# Fitting a nanobody to an acidic strand of a STAS domain

An exposed β-strand is an awkward thing to bind. Its backbone offers hydrogen bonds only to a partner in the right register, and when its side chains alternate between charged and greasy, neighboring positions demand opposite chemistry. The target here, a STAS domain-containing protein from Bacteroidota, presented just such a strand, rich in glutamate and flanked by lysines.

Target: MLEIEEFTKQDKLSLLFSGDLSVANTSEHQQQLLKAASKISHVHVKVANVENMDLSFLQLLFAWAQSMKRSGKNLTFDFLLGQEFERIFDESGFRQVFS

Starting nanobody: QVQLQESGGGLVQAGGSLRLSCAASGRTSSTIAMGWFRQAPGKEREFVAAVKLSDGRTYNADSVKGRFTISRDNAKNTVSLQMNSLKPEDTAVYYCAASQIFTDREELYDYWGQGTQVTVSS

Predicted complex (target, then binder):
């Protein structure tokens, strides 16, 4: 599930990813990310309450994050994965990229 | 494919209170937030308040902070706006709206009610 928040006075786009973060939902998440407004300079991404996660999600998030960085956005990430999914995050090398 | 119906508008004296309600029907599964906007005569429509349906968090315009409270009832598919300490400048048509994004940006709200008149007399 992806929930998006944007308030003009906060100058912040907030994304919350939760639940099943796998290839099953990658197309839906990509479409939702395309709807996010582009005027905000700061983007915060939180990943929490994960029920399932695979490499397709991390690849989508990485590709999207690079696109946002190229457009001049400042991104911050908060991963609350629990022990079960920390191995995928560490072994993929994405922790270094999102830190 | 979301239908919104406002109720509870009317005439009230300054300092009084009024409660607006909005009933949502149709395909509401993609709705993330519901909110209220208002339009006074001769002015552009402005944001009043929004609520995130999943967790009940709210965001209010500065002009109504401390006076208006938005709340949700997911069992009834309704959102309410409790308006306290009303002022003549609160006089407007109030619109309920629904969005896939929790936001104060009017252009990101996809579905709109027909509006309900609130008139605050001095």
């Amino acid at each position: 599930m992806l929930e998006i928040e944007e308030f003009t006075k906060q100058d912040k786009l907030s994304l919350l990813f939760s639940g099943d973060l796998s290839v099953a939902n990658t197309s839906e998440h990509q479409q939702q990310l395309l709807k996010a407004a582009s005027k905000i300079s700061h983007v915060h991404v939180k990943v929490a309450n994960v029920e399932n996660m695979d490499l397709s999600f991390l690849q989508l998030l990485f590709a999207w994050a690079q696109s946002m960085k190229r457009s001049g956005k400042n991104l911050t990430f908060d991963f609350l994965l629990g022990q079960e999914f920390e191995r995928i995050f560490d072994e993929s090398g994405f922790r270094q990229v999102f830190s | 494919q979301v239908q919104l119906q406002e109720s509870g508008g009317g005439l009230v004296q300054a300092g009084g209170s009024l409660r607006l309600s909005c009933a949502a029907s149709g395909r509401t599964s993609s709705t993330i937030a519901m909110g209220w906007f208002r339009q006074a005569p001769g002015k552009e429509r402005e944001f009043v308040a929004a609520v995130k349906l999943s967790d009940g968090r709210t965001y209010n315009a500065d002009s109504v902070k401390g006076r208006f409270t938005i709340s949700r009832d997911n069992a009834k598919n309704t959102v309410s706006l409790q308006m306290n300490s009303l002022k003549p400048e609160d006089t407007a048509v109030y619109y309920c709206a629904a969005s896939q994004i929790f936001t104060d940006r009017e252009e990101l709200y996809d579905y709109w009610g027909q509006g309900t008149q609130v008139t605050v007399s001095s």

Residues are numbered sequentially along each chain, not by an antibody scheme. All structures were computed models, and every binding outcome was a prediction drawn from them, not a measurement.

At the start, the nanobody's CDR3 lay along the strand, with F102 pairing backbone to backbone with the target's I4 and E6. From CDR2, K52 and R57 formed salt bridges to the target's E3 and E5. Each mutant was built on the best design so far, the baseline, and compared with it.

## R105N

Incorporating R105N into CDR3 was predicted to reduce affinity. The arginine had lain against the target's E6 and T8 and formed a salt bridge with E6. Asparagine still touched T8 but offered E6 only a neutral hydrogen bond. Losing the charge pair probably cost more, in this setting, than the binder's T103 and D104 recovered through new contacts with E6.

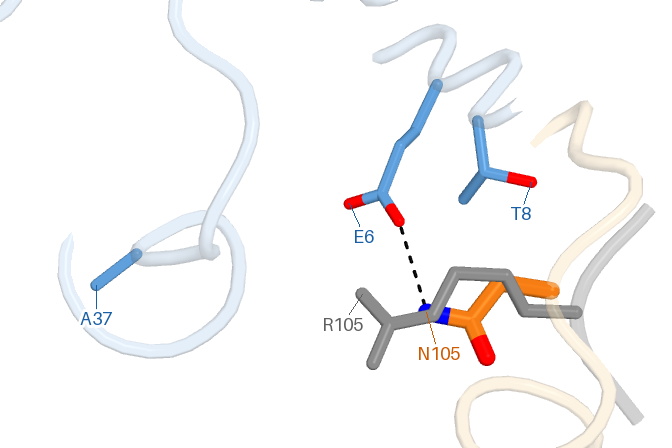
R105N near the target's E6, T8 and A37, with the old side chain in gray, the new one in orange and target residues in blue. Only one of the repeated predictions is pictured each time, with dashes for its possible hydrogen bonds; the text goes by what most predictions agree on, which may be fewer bonds.

## S54R

With S54R in CDR2, predicted binding held steady. Serine's hydrogen bond to the target's E3 became a salt bridge, and the arginine also reached the target's M1. The binder's K52 already paired with E3, so a second positive charge may have added little.

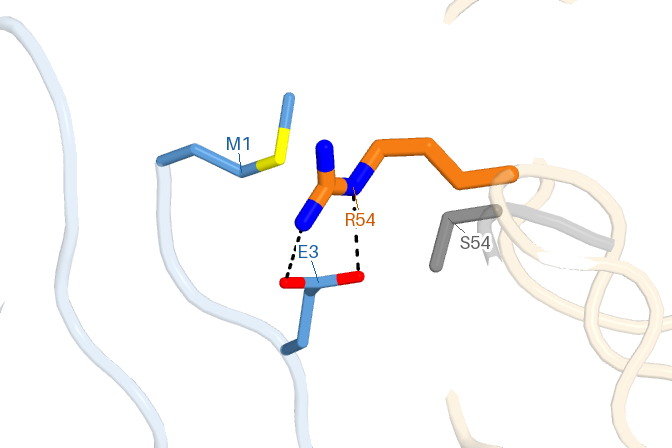
S54R with the target's M1 and E3.

## I32L

The I32L mutant was predicted to bind more tightly than the baseline. Isoleucine at this CDR1 position had made no lasting contact, whereas leucine settled against the target's E3. Moving the branch one carbon outward apparently let the side chain meet the glutamate, whose stem is nonpolar. I32L was carried forward.

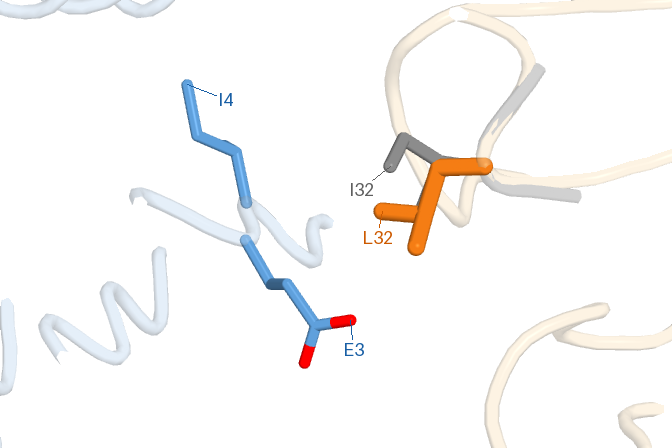
I32L with the target's E3 and I4.

## S54R on the L32 baseline

S54R seemed to leave modeled affinity intact here too. Arginine again replaced the hydrogen bond to the target's E3 with a salt bridge and leaned on M1. Having leucine against the same glutamate did not change the verdict, and serine stayed.

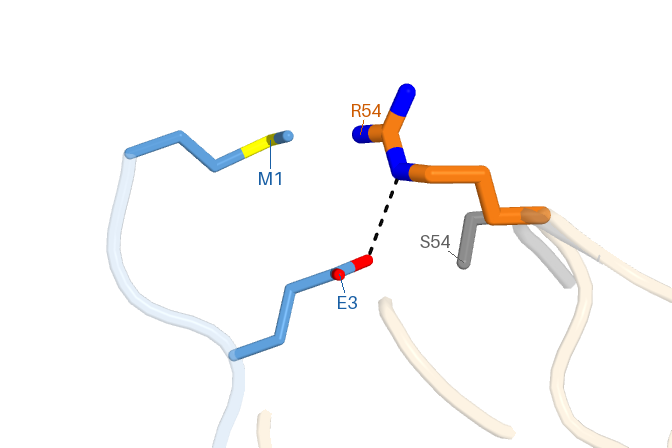
S54R beside the target's M1 and E3.

## I101D

Set against the baseline, I101D was judged far worse in predicted binding. This CDR3 isoleucine had nestled against the target's I4, which aspartate hardly reached. The binder's hydrogen bonds from S54 to E3 and from Q100 to K35 also vanished, although its Y59 gained contact with the target's Q10. A negative charge probably made a poor partner for a hydrophobic residue on an already acidic strand.

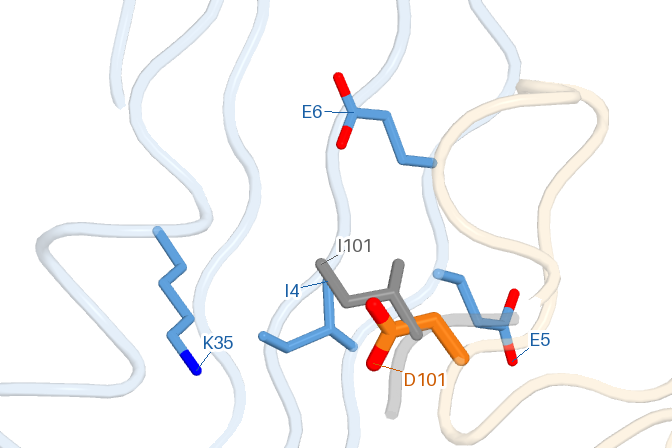
I101D with the target's I4, E5, E6 and K35.

## T103I

Introducing T103I was predicted to cut affinity sharply. Threonine, in the middle of CDR3, had hydrogen-bonded to the backbone of the target's E6, while isoleucine merely rested against that residue. The binder's D104 and R105 also lost packing along the strand. The small hydroxyl-bearing side chain likely helped seat this whole stretch of loop.

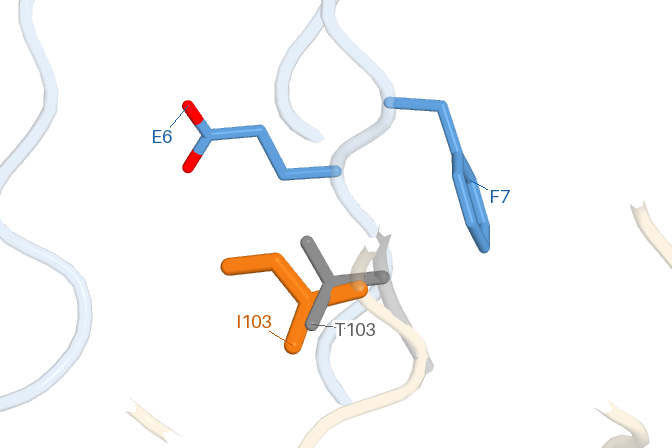
T103I with the target's E6 and F7.

## Y59F

Y59F in CDR2 made predicted binding deteriorate. Both rings lay against the target's F7, and the mutant even gained a salt bridge from the binder's K52 to E5. The contacts did not explain why removing the hydroxyl hurt.

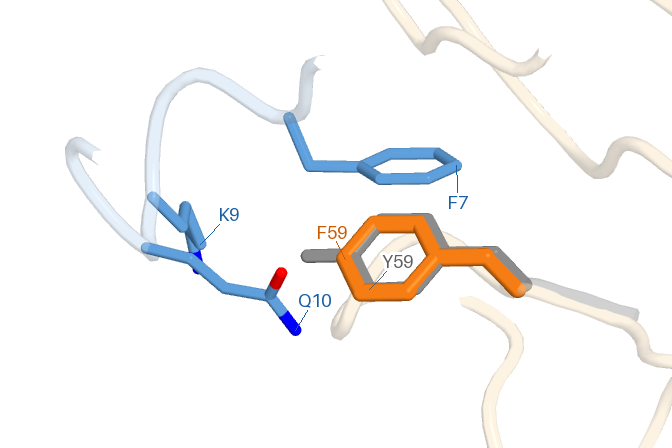
Y59F with the target's F7, K9 and Q10.

## L108G

The L108G mutant was expected to bind less tightly than the baseline. This CDR3 leucine had only grazed the target's E6, and glycine made no stable contact. Elsewhere, the binder's K52 gained a salt bridge to E5, but its D62 lost one to K9, Q100 lost its hydrogen bond to K35, and R105 packed less against E6. Glycine's flexibility may have loosened the loop.

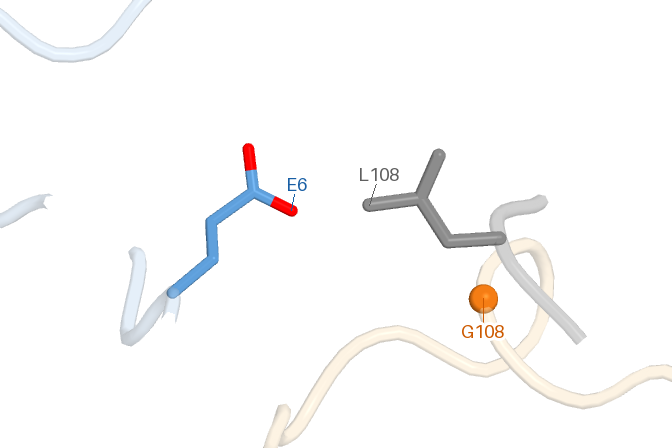
L108G with the target's E6.

## L108R

L108R appeared to enhance affinity in the model. Where leucine had brushed the target's E6, arginine formed a salt bridge with it and hydrogen-bonded to the backbone of K35, A36 and A37. Those target residues sit where a helix ends, and the free carbonyls at such an end suit a long, positive hydrogen-bond donor. L108R joined the baseline.

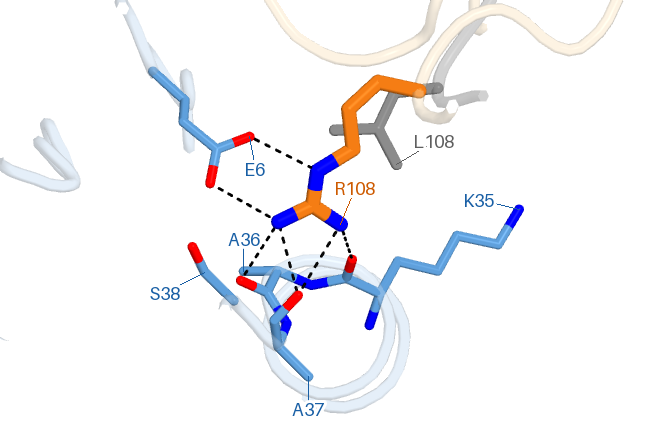
L108R with the target's E6, K35, A36, A37 and S38.

## Q100S and R108K

Q100S and R108K together were judged equivalent to the baseline in predicted binding. In CDR3, serine gave up glutamine's hydrogen bond and packing with the target's K35, while the binder's I101 picked up contact there. Lysine lost the bonds to the target's E6 and A36 but kept those to the K35 and A37 backbone. Reaching the helix end may have mattered most, though the paired substitutions could have masked each other. The baseline was unchanged.

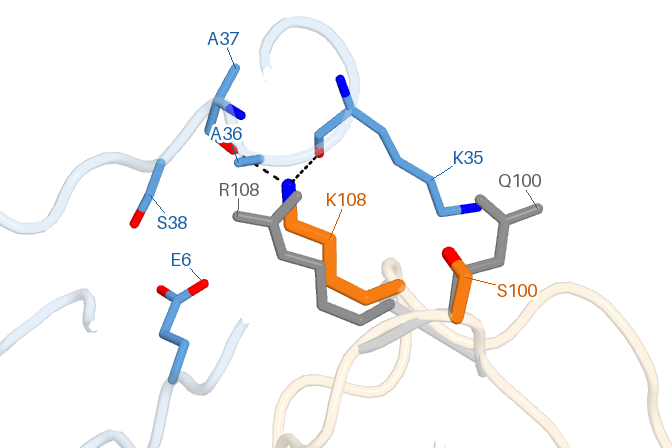
Q100S and R108K with the target's E6, K35, A36, A37 and S38.

## L32Y and R57Q

Combining L32Y with R57Q was predicted to lower affinity. Tyrosine lost leucine's contact with the target's E3, and the binder's K52 stopped packing there too. In CDR2, glutamine scarcely met the target's E5, where arginine had made a salt bridge. Either substitution could have been responsible.

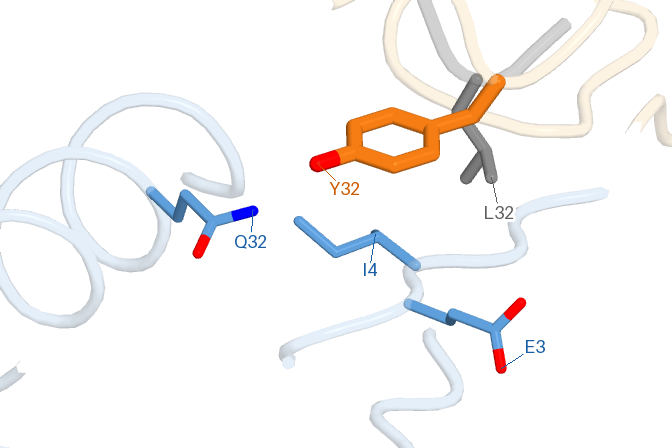
L32Y with the target's E3, I4 and Q32.

## R108N

With R108N, computed binding fell below the baseline. Asparagine kept neither the salt bridge to the target's E6 nor the hydrogen bonds to the helix end, and the binder's T103 lost packing against E6. Polarity alone seemed insufficient without the reach and charge that arginine and lysine share.

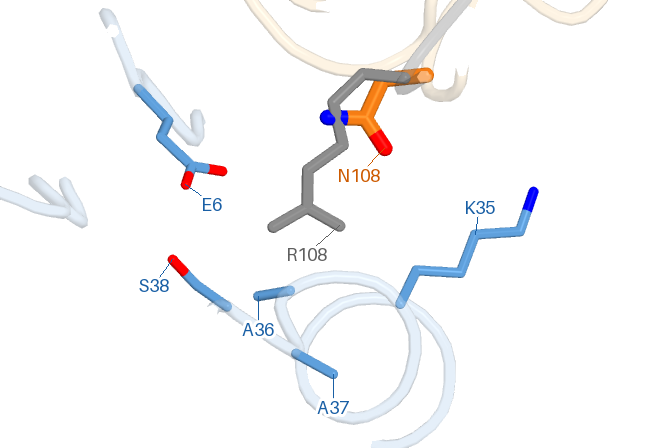
R108N with the target's E6, K35, A36, A37 and S38.

## Q100E

The Q100E mutant was predicted to bind about as tightly as the baseline. Glutamine's hydrogen bond and packing with the target's K35 gave way to a salt bridge. The charges matched, but water competes well for surface ion pairs, which may have made this an even trade. It was not kept.

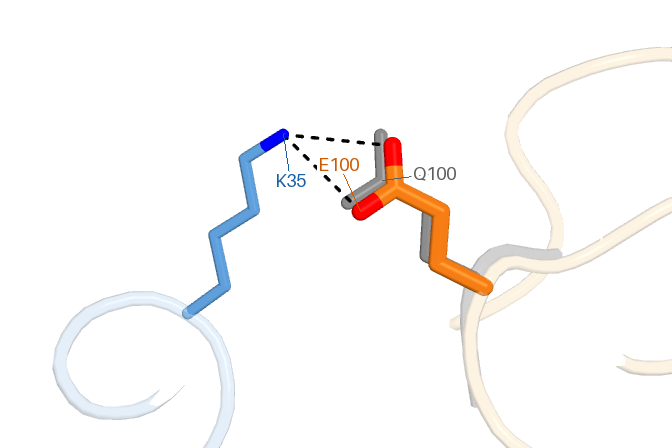
Q100E with the target's K35.

## T103Y

T103Y seemed to diminish predicted affinity greatly. Like isoleucine, tyrosine touched the target's E6 without hydrogen-bonding to its backbone. The binder's D104, R105 and R108 each lost a contact, although K52 gained a salt bridge to the target's E5. A hydroxyl on the far end of a bulky ring apparently could not stand in for threonine's.

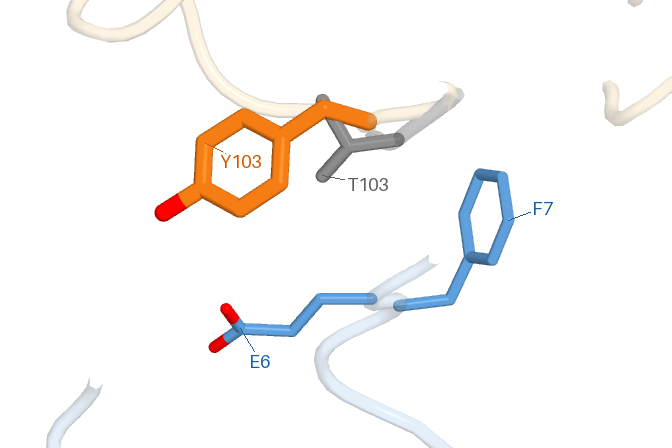
T103Y with the target's E6 and F7.

## S54Y

Compared with the baseline, S54Y was judged equivalent in modeled binding. Tyrosine gave up the hydrogen bond to the target's E3 and rested on M1 instead. With serine, arginine and tyrosine all faring alike, this looked like a tolerant edge of the interface, and serine remained.

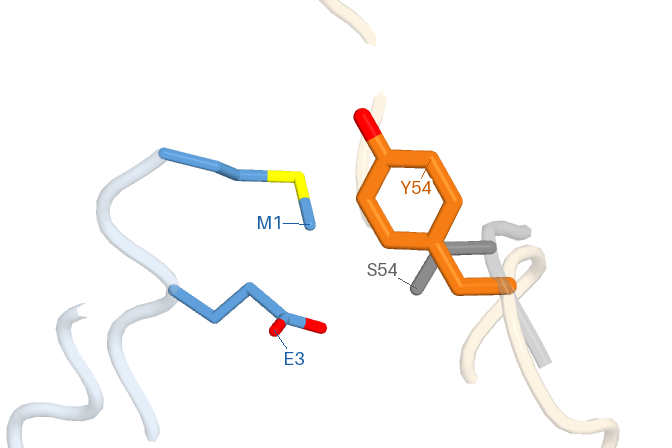
S54Y with the target's M1 and E3.

## Q100E and R105N

Incorporating Q100E and R105N together was predicted to boost affinity, and both were carried forward. E100 formed its salt bridge with the target's K35. N105 traded arginine's salt bridge to the target's E6 for a hydrogen bond and lay against T8. The binder's T103 gained a hydrogen bond to the E6 side chain, and K52 gained packing and a salt bridge with E5, while framework residue D62 lost its link to K9.

Q100E alone had been neutral, and R105N had hurt the starting design. One reading is that R108 now supplied the charge for the target's E6, making R105 dispensable. R105N was never tried alone alongside R108, however, so the gain belonged to the pair.

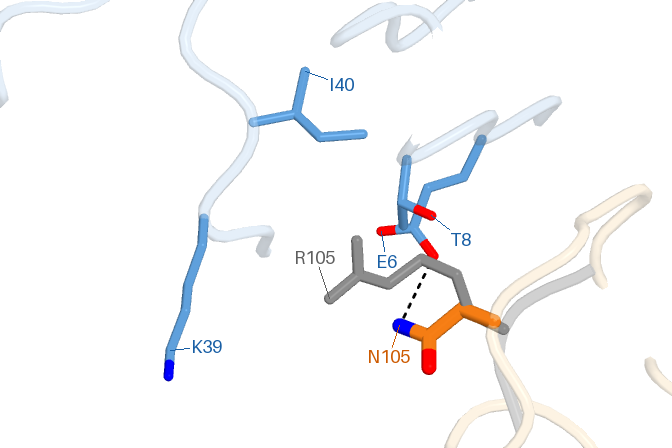
R105N with the target's E6, T8, K39 and I40.

## T103V and D104N

With T103V and D104N, predicted binding deteriorated steeply. Valine has threonine's shape but no hydroxyl, and it lost the hydrogen bonds to the target's E6 while still touching it. D104 had bonded to the backbone of the target's E6, T8 and K9 and packed against F7 and T8; asparagine retained only a hydrogen bond to the T8 side chain.

The binder's Y59 and F102 also came away from F7, and K52 packed less against E3, although D62 regained its salt bridge to K9. The loop's polar anchoring seemed to have unraveled, but the blame could not be divided between the substitutions.

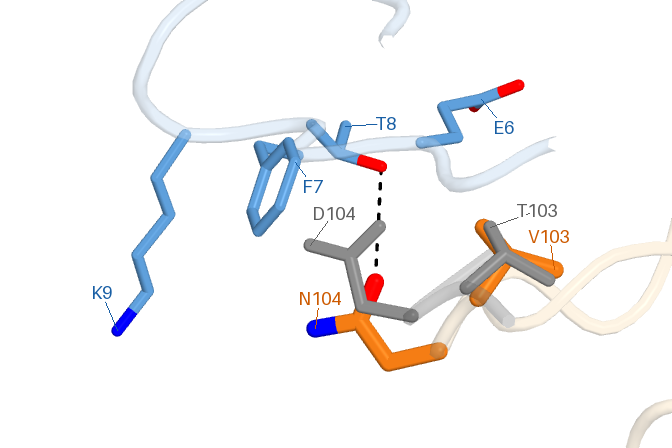
T103V and D104N with the target's E6, F7, T8 and K9.

## D104F

The D104F mutant was predicted to bind less tightly than the baseline. Phenylalanine kept none of aspartate's contacts, and the binder's Y59 and F102 again parted from the target's F7. A compact carboxylate is well suited to accepting hydrogen bonds from backbone amides, and that grip probably helped hold the neighboring rings in place.

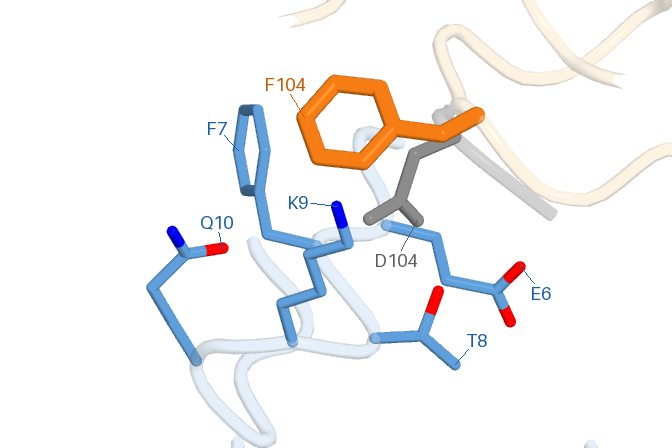
D104F with the target's E6, F7, T8, K9 and Q10.

## Y59F on the E100 and N105 baseline

Y59F appeared to leave computed affinity intact this time. Phenylalanine kept tyrosine's contact with the target's F7 and added one with Q10. That addition may have offset the earlier penalty, but the contacts gave no firm explanation. Tyrosine stayed.

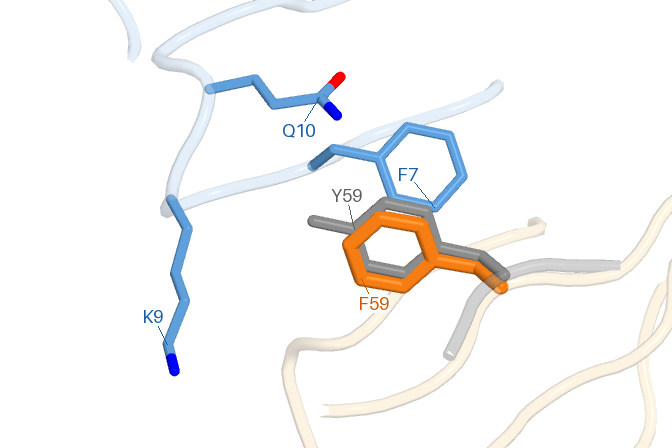
Y59F beside the target's F7, K9 and Q10.

## What this target wants from a binder

The best design carried I32L, Q100E, R105N and L108R. It was predicted to bind far better than the starting nanobody, with a confidently modeled interface.

Final nanobody: QVQLQESGGGLVQAGGSLRLSCAASGRTSSTLAMGWFRQAPGKEREFVAAVKLSDGRTYNADSVKGRFTISRDNAKNTVSLQMNSLKPEDTAVYYCAASEIFTDNEERYDYWGQGTQVTVSS

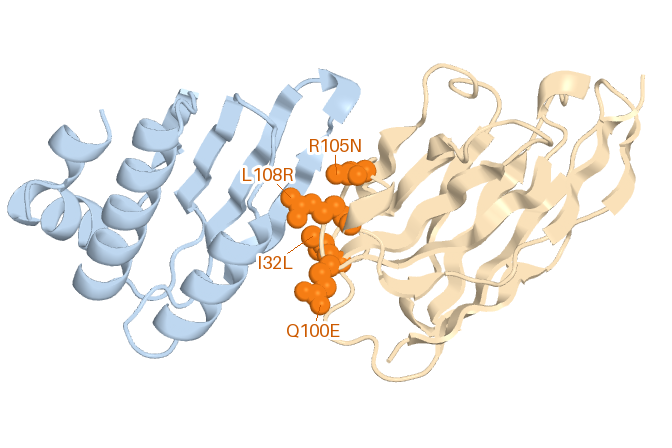
The whole final complex, with the target in pale blue, the binder in pale orange and side chains that differ from the start as orange spheres.

The predictions favored a CDR3 fitted closely along the target's strand. Binder positions 101 to 104 formed the core: hydrophobic isoleucine against the target's I4, F102 pairing with the backbone, threonine hydrogen-bonding to E6, and aspartate gripping the backbone around T8 and K9. At binder position 108, they favored a long, positive side chain reaching the helix end around the target's K35 to A37. With arginine there, glutamate at 100 and asparagine at 105 did well as a pair.

Around that core, the best model placed leucine at binder position 32 against the target's E3, positive K52 and R57 by the strand's glutamates, and an aromatic ring at 59 against F7. Binder position 54 accepted varied side chains. The changes to avoid, by these predictions, were a negative charge at 101, bulk or loss of the hydroxyl at 103, a large nonpolar ring at 104, and a short, uncharged residue at 108.